# Side-chain substitutions in a ferredoxin minibinder

The target is a ferredoxin from Actinomycetes, and the binder is a helical minibinder of 74 residues. All structures and binding effects described here are computed, not measured.

Target sequence: MPIQDEPRWDPLDALTEADRVTFSNPWPQLCPLNVPGPFYTGETDNCWTGRIHAPDHIMYGGTYFSEYVYRQPHDPAAVTAIAMAAFEDPFAGYGYDGDAHWSPQAVRTWWRDRDEVRQSVLATVSVLESEDGSASAEAALGARVYLDYLGGELEADLRRYLFRLDQGHYPVRGERLPEL

Starting binder sequence: MARRLDFDREEKAVLRPRLRAFALEFLEHPGRGDELLARKSEEAAAELPEKREDVVEVFGHVYAVHLRLRFGVR

The predicted pose of the binder on its target:
């Protein structure tokens, strides 16, 4: 759960110039499993490295178990972790310009259609739990964390993102949030 | 820093399942890393012979990342 006790936070400020170079995925390749926000993926590899760096933010899924952002970063350390995951992807499949592409309507459409995301994540859990090995078991637990997030705190975080899209910055405590 | 290997969409589709299989098998059998790398990269390179050096490089990158992050080897 993000806490906004400080001056207005912009996650993009946590990226170094070197980090920004690693985020080169074009928006039209967006993976639909990404939670709307500034960070996203398209065509990543499947090297099982993203969760090593950013297990609270990166999950694997879809047909090829591509990496995607299931939880947007809430502090500079989380941004750094995502940037490290982006660095390790030899296909350069991460992006950071989600704000230039998401609209409030697109976020609401994603939220309305979230059962499709839930079903994809459930299919992923089924495959991972049927496999032998600790790496698959670890990822299955993470996918179940995403299922809990999707049915729980994600709604509030998307309302905060709508605020950011409308106002140009994330809300501080006490500000009214748009409805989804 | 991400390695900027230039594969097209169809080449990536060939590589992704092979990279996953390599990564998962290596994680389960870390003592076999060198043998797995040699065999899995050669199998993938045979599928993309015009990109052989890039395929070997991407498998080597994945191997080095896992050695560094999981096993503390540089």

The target site consists largely of loops, where C47, W48, Y64, F65, P90 and F91 offer nonpolar surface among the acidic E43, E88 and E131. The binder meets it mainly with helices 1 and 3. Each trial makes substitutions in the baseline, the best binder so far, which is initially the starting design.

## Trial 1: P17I and R20I

Compared with the baseline, P17I and R20I produce looser predicted binding. In helix 1, I17 loses proline's contact with target Y64. I20 still lies against target W48 and F65, but gives up the backbone hydrogen bond to N46 and the salt bridge to E131. Nonpolar packing probably replaces only part of what arginine supplies. Neither substitution is kept.

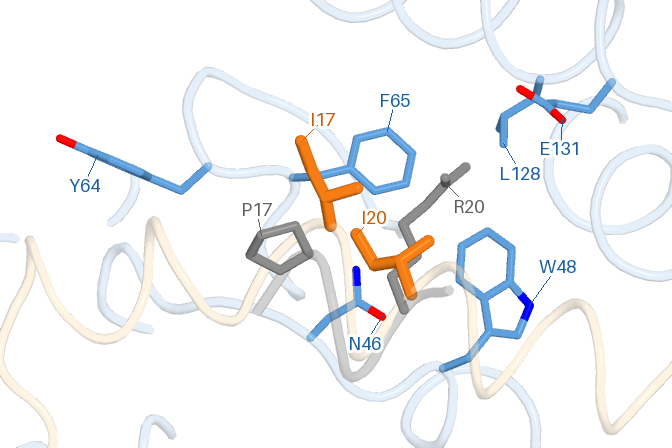
R20I and P17I near target N46, W48, Y64, F65 and E131, with old side chains gray, new ones orange and target residues blue. Dashes in these pictures mark polar contacts in a single prediction; some don't hold up in repeat predictions, and the text doesn't count them.

## Trial 2: F7M, R9F and A23Q

The model suggests that F7M, R9F and A23Q leave affinity far lower than before. In the baseline, the binder's loop residue F7 rests on target F91, while R9 and A23 in helix 1 only graze the target. The variant cannot be placed reliably, so its contacts offer no explanation. The baseline stays.

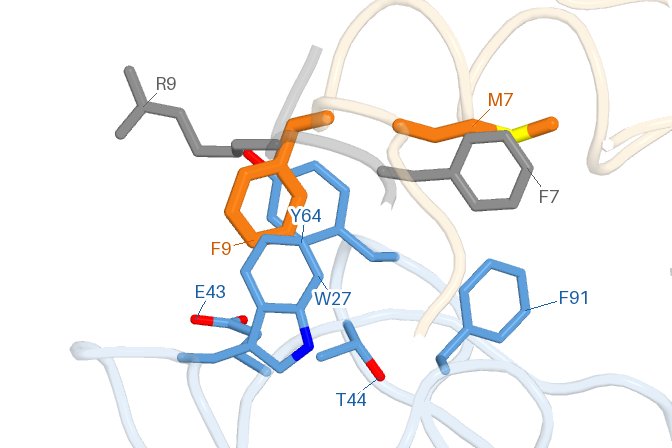
R9F and F7M, with target E43, Y64 and F91.

## Trial 3: R4Y, R9F and R68M

If R4Y, R9F and R68M are applied, binding is expected to go down sharply. Binder R68 in helix 3 forms a salt bridge with target E88, whereas R4 and R9 make only marginal contact. No dependable complex emerges, though removing three positive charges plausibly suits this acidic site poorly. All three are dropped.

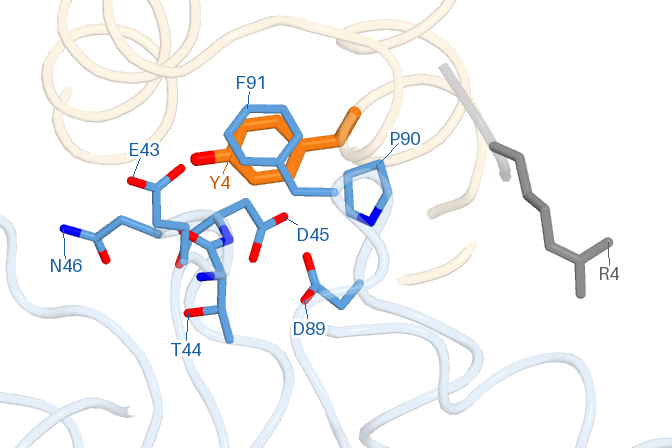
R4Y overlaid on the baseline pose, near target E43, D45, P90 and F91.

## Trial 4: E11T, R39E and V65Y

With E11T, R39E and V65Y, the modelled association seems to improve. Binder positions 11 and 39, in helices 1 and 2, have no persistent target contact before or after. In helix 3, Y65 keeps valine's contact with target E88 but leaves T49, which binder L69 picks up. Binder L19 gains target F91, while binder H61 loses target E88 and P90.

The larger ring may settle the interface differently, but effects from the other two substitutions cannot be excluded. All three enter the baseline.

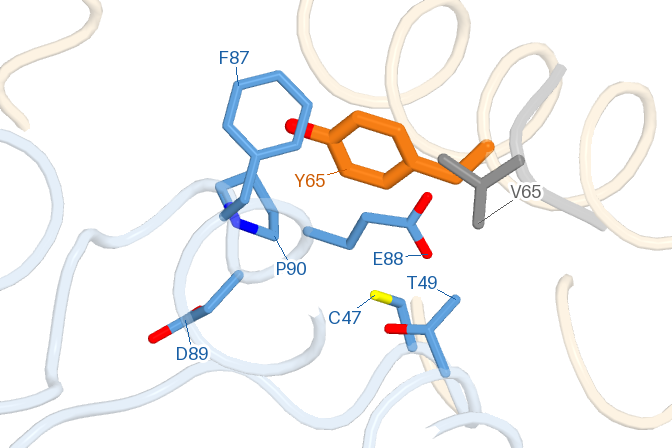
V65Y, with target T49, F87, E88 and P90.

## Trial 5: F7L, L15F and L24E

The predicted interaction between the target and the F7L, L15F, L24E variant suffers badly. Binder L7 still reaches target F91, but F15 in helix 1 loses it. Binder E24 trades packing on target W48 for a position near E131, where the like charges probably repel. Binder L27 and H66 also lose W48, and a new hydrogen bond from binder Y65 to target H53 does not compensate. The baseline is unchanged.

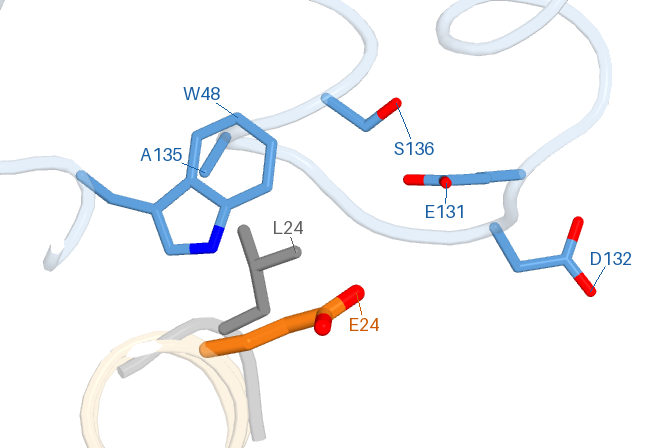
L24E, with target W48, E131 and D132.

## Trial 6: L19F and E28K

L19F and E28K, both in helix 1, give looser computed binding than the baseline. F19 retains target D45 and F91 and adds C47. K28 loses glutamate's hydrogen bond to the backbone of target S134 and only brushes D132 and G133. Lysine's side chain cannot accept that bond, which may explain the decline. Both are discarded.

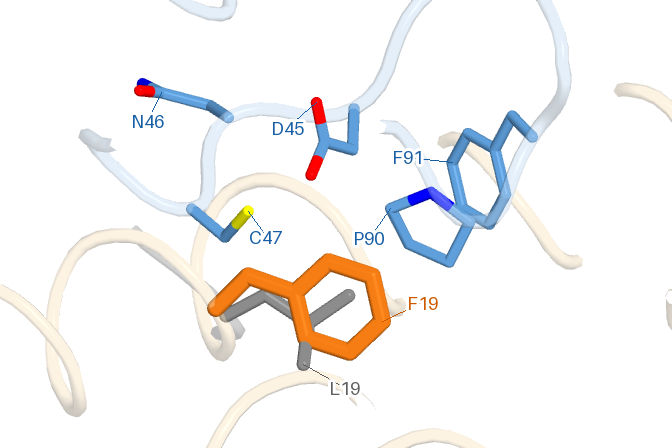
L19F, with target D45, C47 and F91.

## Trial 7: D8S and L24A

According to the model, D8S and L24A leave affinity higher than before. Binder loop position 8 has no lasting target contact in either form. A24 still touches target W48, and binder R20 gains a backbone hydrogen bond to that tryptophan, although binder H66 loses contact with it. The smaller side chain may let helix 1 sit more snugly, but its effect is not separated from that of D8S. Both are carried forward.

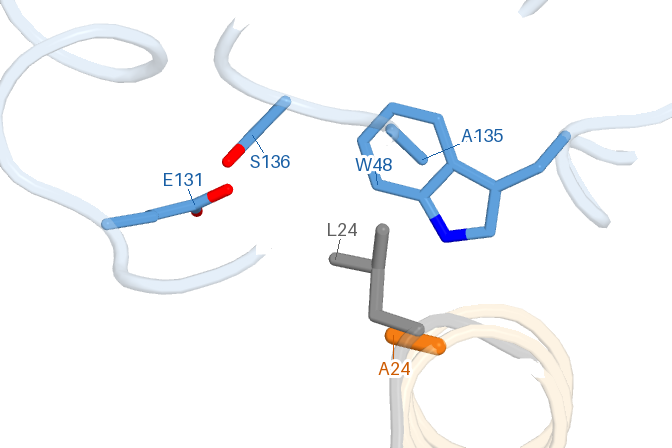
L24A, with target W48, E131 and A135.

## Trial 8: K12V and R20T

If K12V and R20T are introduced, predicted binding falls steeply. In the baseline, these helix 1 residues form salt bridges with target E43 and E131, respectively, and lean on aromatic rings. Short, neutral side chains cannot form those bridges, a likely cause, although the variant's placement is uncertain. Neither is kept.

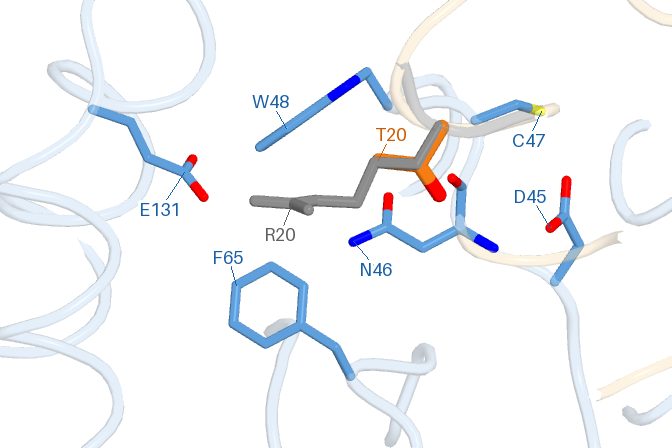
R20T overlaid on the baseline pose, near target N46, W48, F65 and E131.

## Trial 9: R20K, E28R and L69G

With R20K, E28R and L69G, the computed association seems to deteriorate greatly. Lysine preserves the charge that binder R20 presents to target E131, but not its broad guanidinium group. E28R removes the acceptor for target S134, and L69G removes the helix 3 side chain covering target T49 and I52. Without a trustworthy bound structure, the cause remains open. The baseline stands.

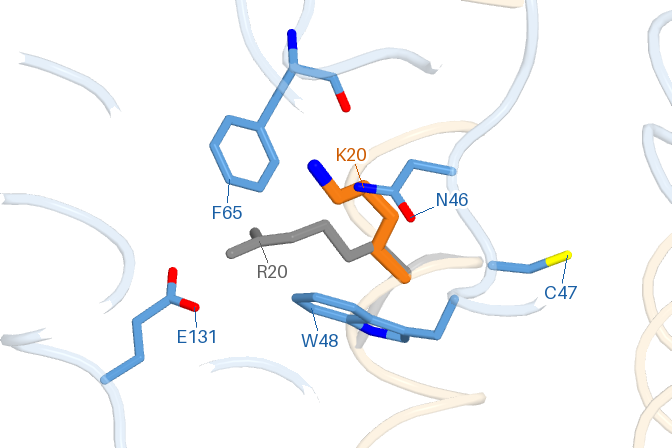
R20K overlaid on the baseline pose, near target W48, F65 and E131.

## Trial 10: V62A and R68F

The target's interaction with the V62A, R68F variant is predicted to suffer severely. In helix 3, A62 still meets target C47, but F68 loses the salt bridge to target E88 and finds no stable partner. Contacts along binder helix 1 also shift. The lost charge pair is a plausible cause, perhaps alongside thinner packing by alanine. Both are dropped.

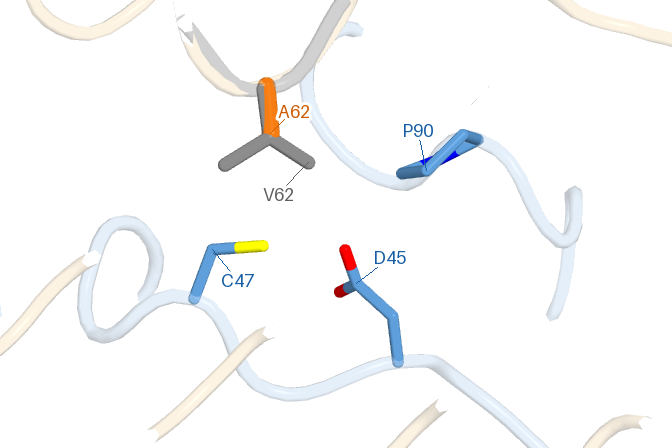
V62A, with target D45, C47 and P90.

## Trial 11: R20G and A23G

Relative to the baseline, R20G and A23G produce much looser predicted binding. They remove the arginine that engages target N46, W48, F65 and E131 and the methyl group against target C47. Two glycines may also destabilize helix 1, though the model finds no convincing arrangement to inspect. The baseline stays.

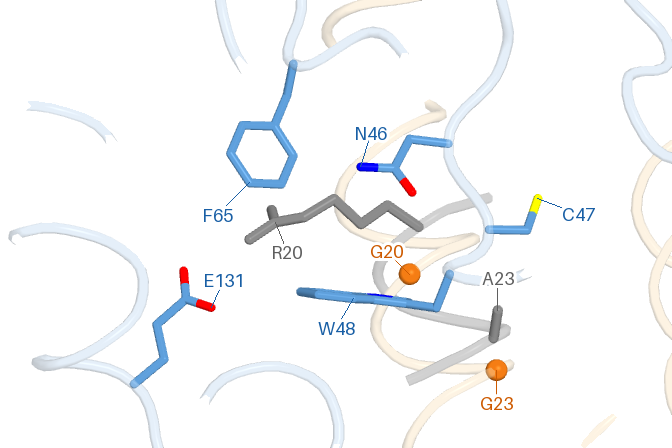
R20G and A23G, with target C47, W48, F65 and E131.

## Trial 12: F7W and Y65F

The model suggests that F7W and Y65F leave affinity lower than before. Binder W7 keeps the contact with target F91. Binder F65, lacking tyrosine's hydroxyl, stays on target E88 but no longer reaches P90. These modest contact changes do not show which substitution is responsible, and neither is retained.

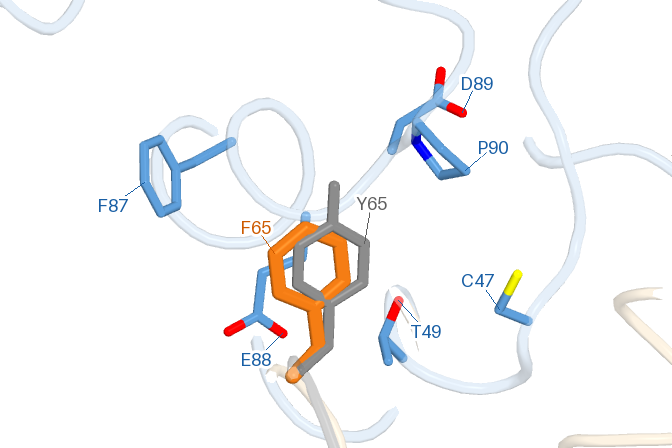
Y65F, with target T49, E88 and P90.

## Trial 13: L19I and Y65I

If L19I and Y65I are applied, binding is predicted to go down. Binder I19 keeps target D45 but exchanges F91 for C47, and binder I65 keeps target E88 but loses P90. Binder F7 and R16 also come away from target F91. The β-branched isoleucines may fit less well around this target loop. The baseline is unchanged.

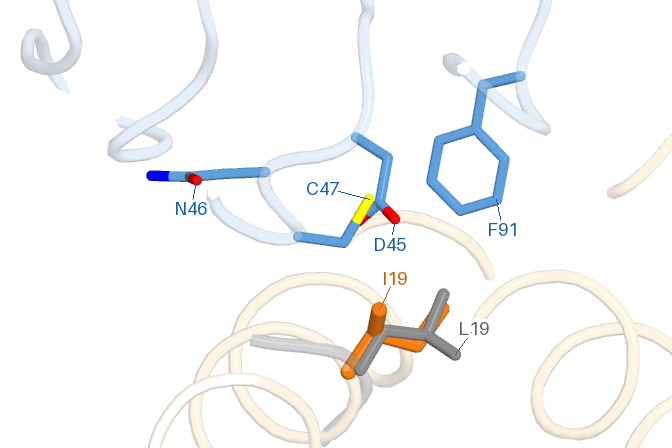
L19I, with target D45, C47 and F91.

## Trial 14: L27Q and E28D

With L27Q and E28D in helix 1, the modelled association seems to weaken. Polar Q27 only skims target W48, where leucine makes steady contact. The shorter D28 preserves hydrogen bonding to target S134 but loses G133, so reduced packing is the likely cost. Neither is kept.

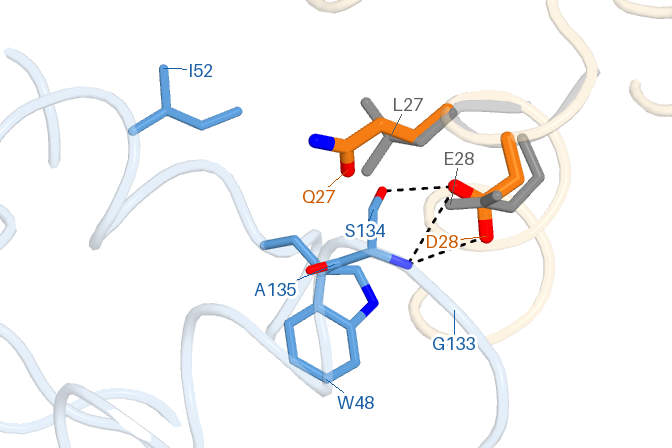
E28D and L27Q, with target W48, G133 and S134.

## Trial 15: R9M and L15P

The computed interaction between the target and the R9M, L15P variant suffers heavily. In the current baseline, binder R9 forms a salt bridge with target E43, and binder L15 rests on target F91. Methionine removes the charge and proline probably distorts helix 1, but the variant's binding position is too uncertain to confirm either explanation. Both are discarded.

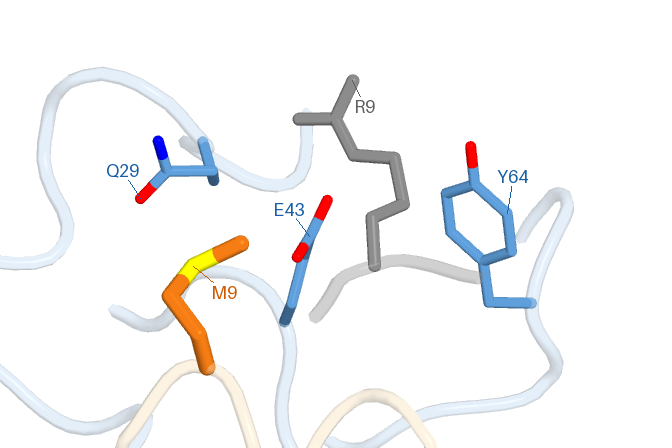
R9M overlaid on the baseline pose, near target Q29, E43 and Y64.

## Trial 16: A23M and L69I

A23M and L69I produce far looser predicted binding than the baseline. Binder M23 still contacts target C47, while binder I69 loses target T49 and scarcely reaches I52. Among other shifts, binder L19 and R20 lose packing on target F91 and N46, respectively. Methionine's bulk and isoleucine's branching may both disturb the fit. The baseline stands.

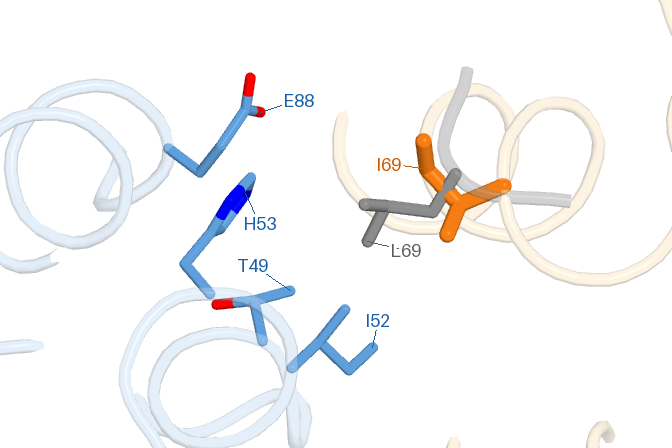
L69I, with target T49, I52 and H53.

## The best design

The best design is the one from trial 7, carrying D8S, E11T, L24A, R39E and V65Y. It is predicted to bind far better than the starting design, and its interface is modelled with confidence.

Final binder sequence: MARRLDFSRETKAVLRPRLRAFAAEFLEHPGRGDELLAEKSEEAAAELPEKREDVVEVFGHVYAYHLRLRFGVR

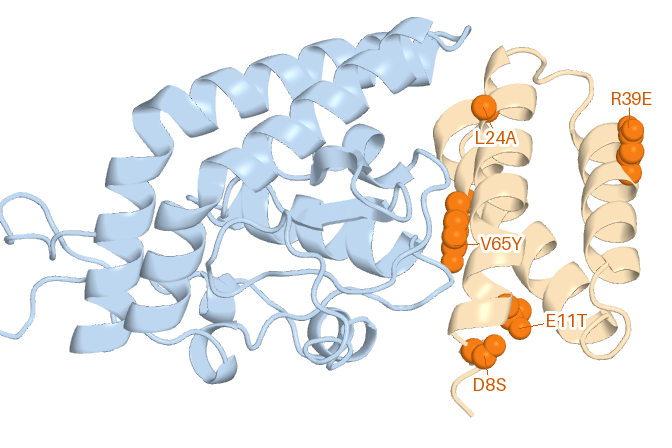
The final complex, with the target pale blue, the binder pale orange and side chains that differ from the start as orange spheres.

## What this target wants from a binder

Every trial combines substitutions, so preferences at single positions are inferences. The predictions favor positive side chains opposite the target's glutamates: binder R9 and K12 at E43, binder R20 at E131, and binder R68 at E88. Arginine seems particularly suited to position 20, where it also lies against target W48 and F65.

For packing, they favor binder F7, L15 and L19 around target F91, and tyrosine at binder position 65 against target E88 and P90. Leucine suits binder position 27, on target W48, and position 69, on target T49 and I52. Small alanines suit binder positions 23 and 24, facing target C47 and W48. Binder E28 accepts hydrogen bonds from target S134, while binder V62 and H66 engage target C47.

The predictions argue against removing the salt bridges, placing a negative charge near target E131, adding bulk at binder position 23, or introducing glycine or proline on the contact face of helix 1. Even swapping an interface leucine for isoleucine warrants caution.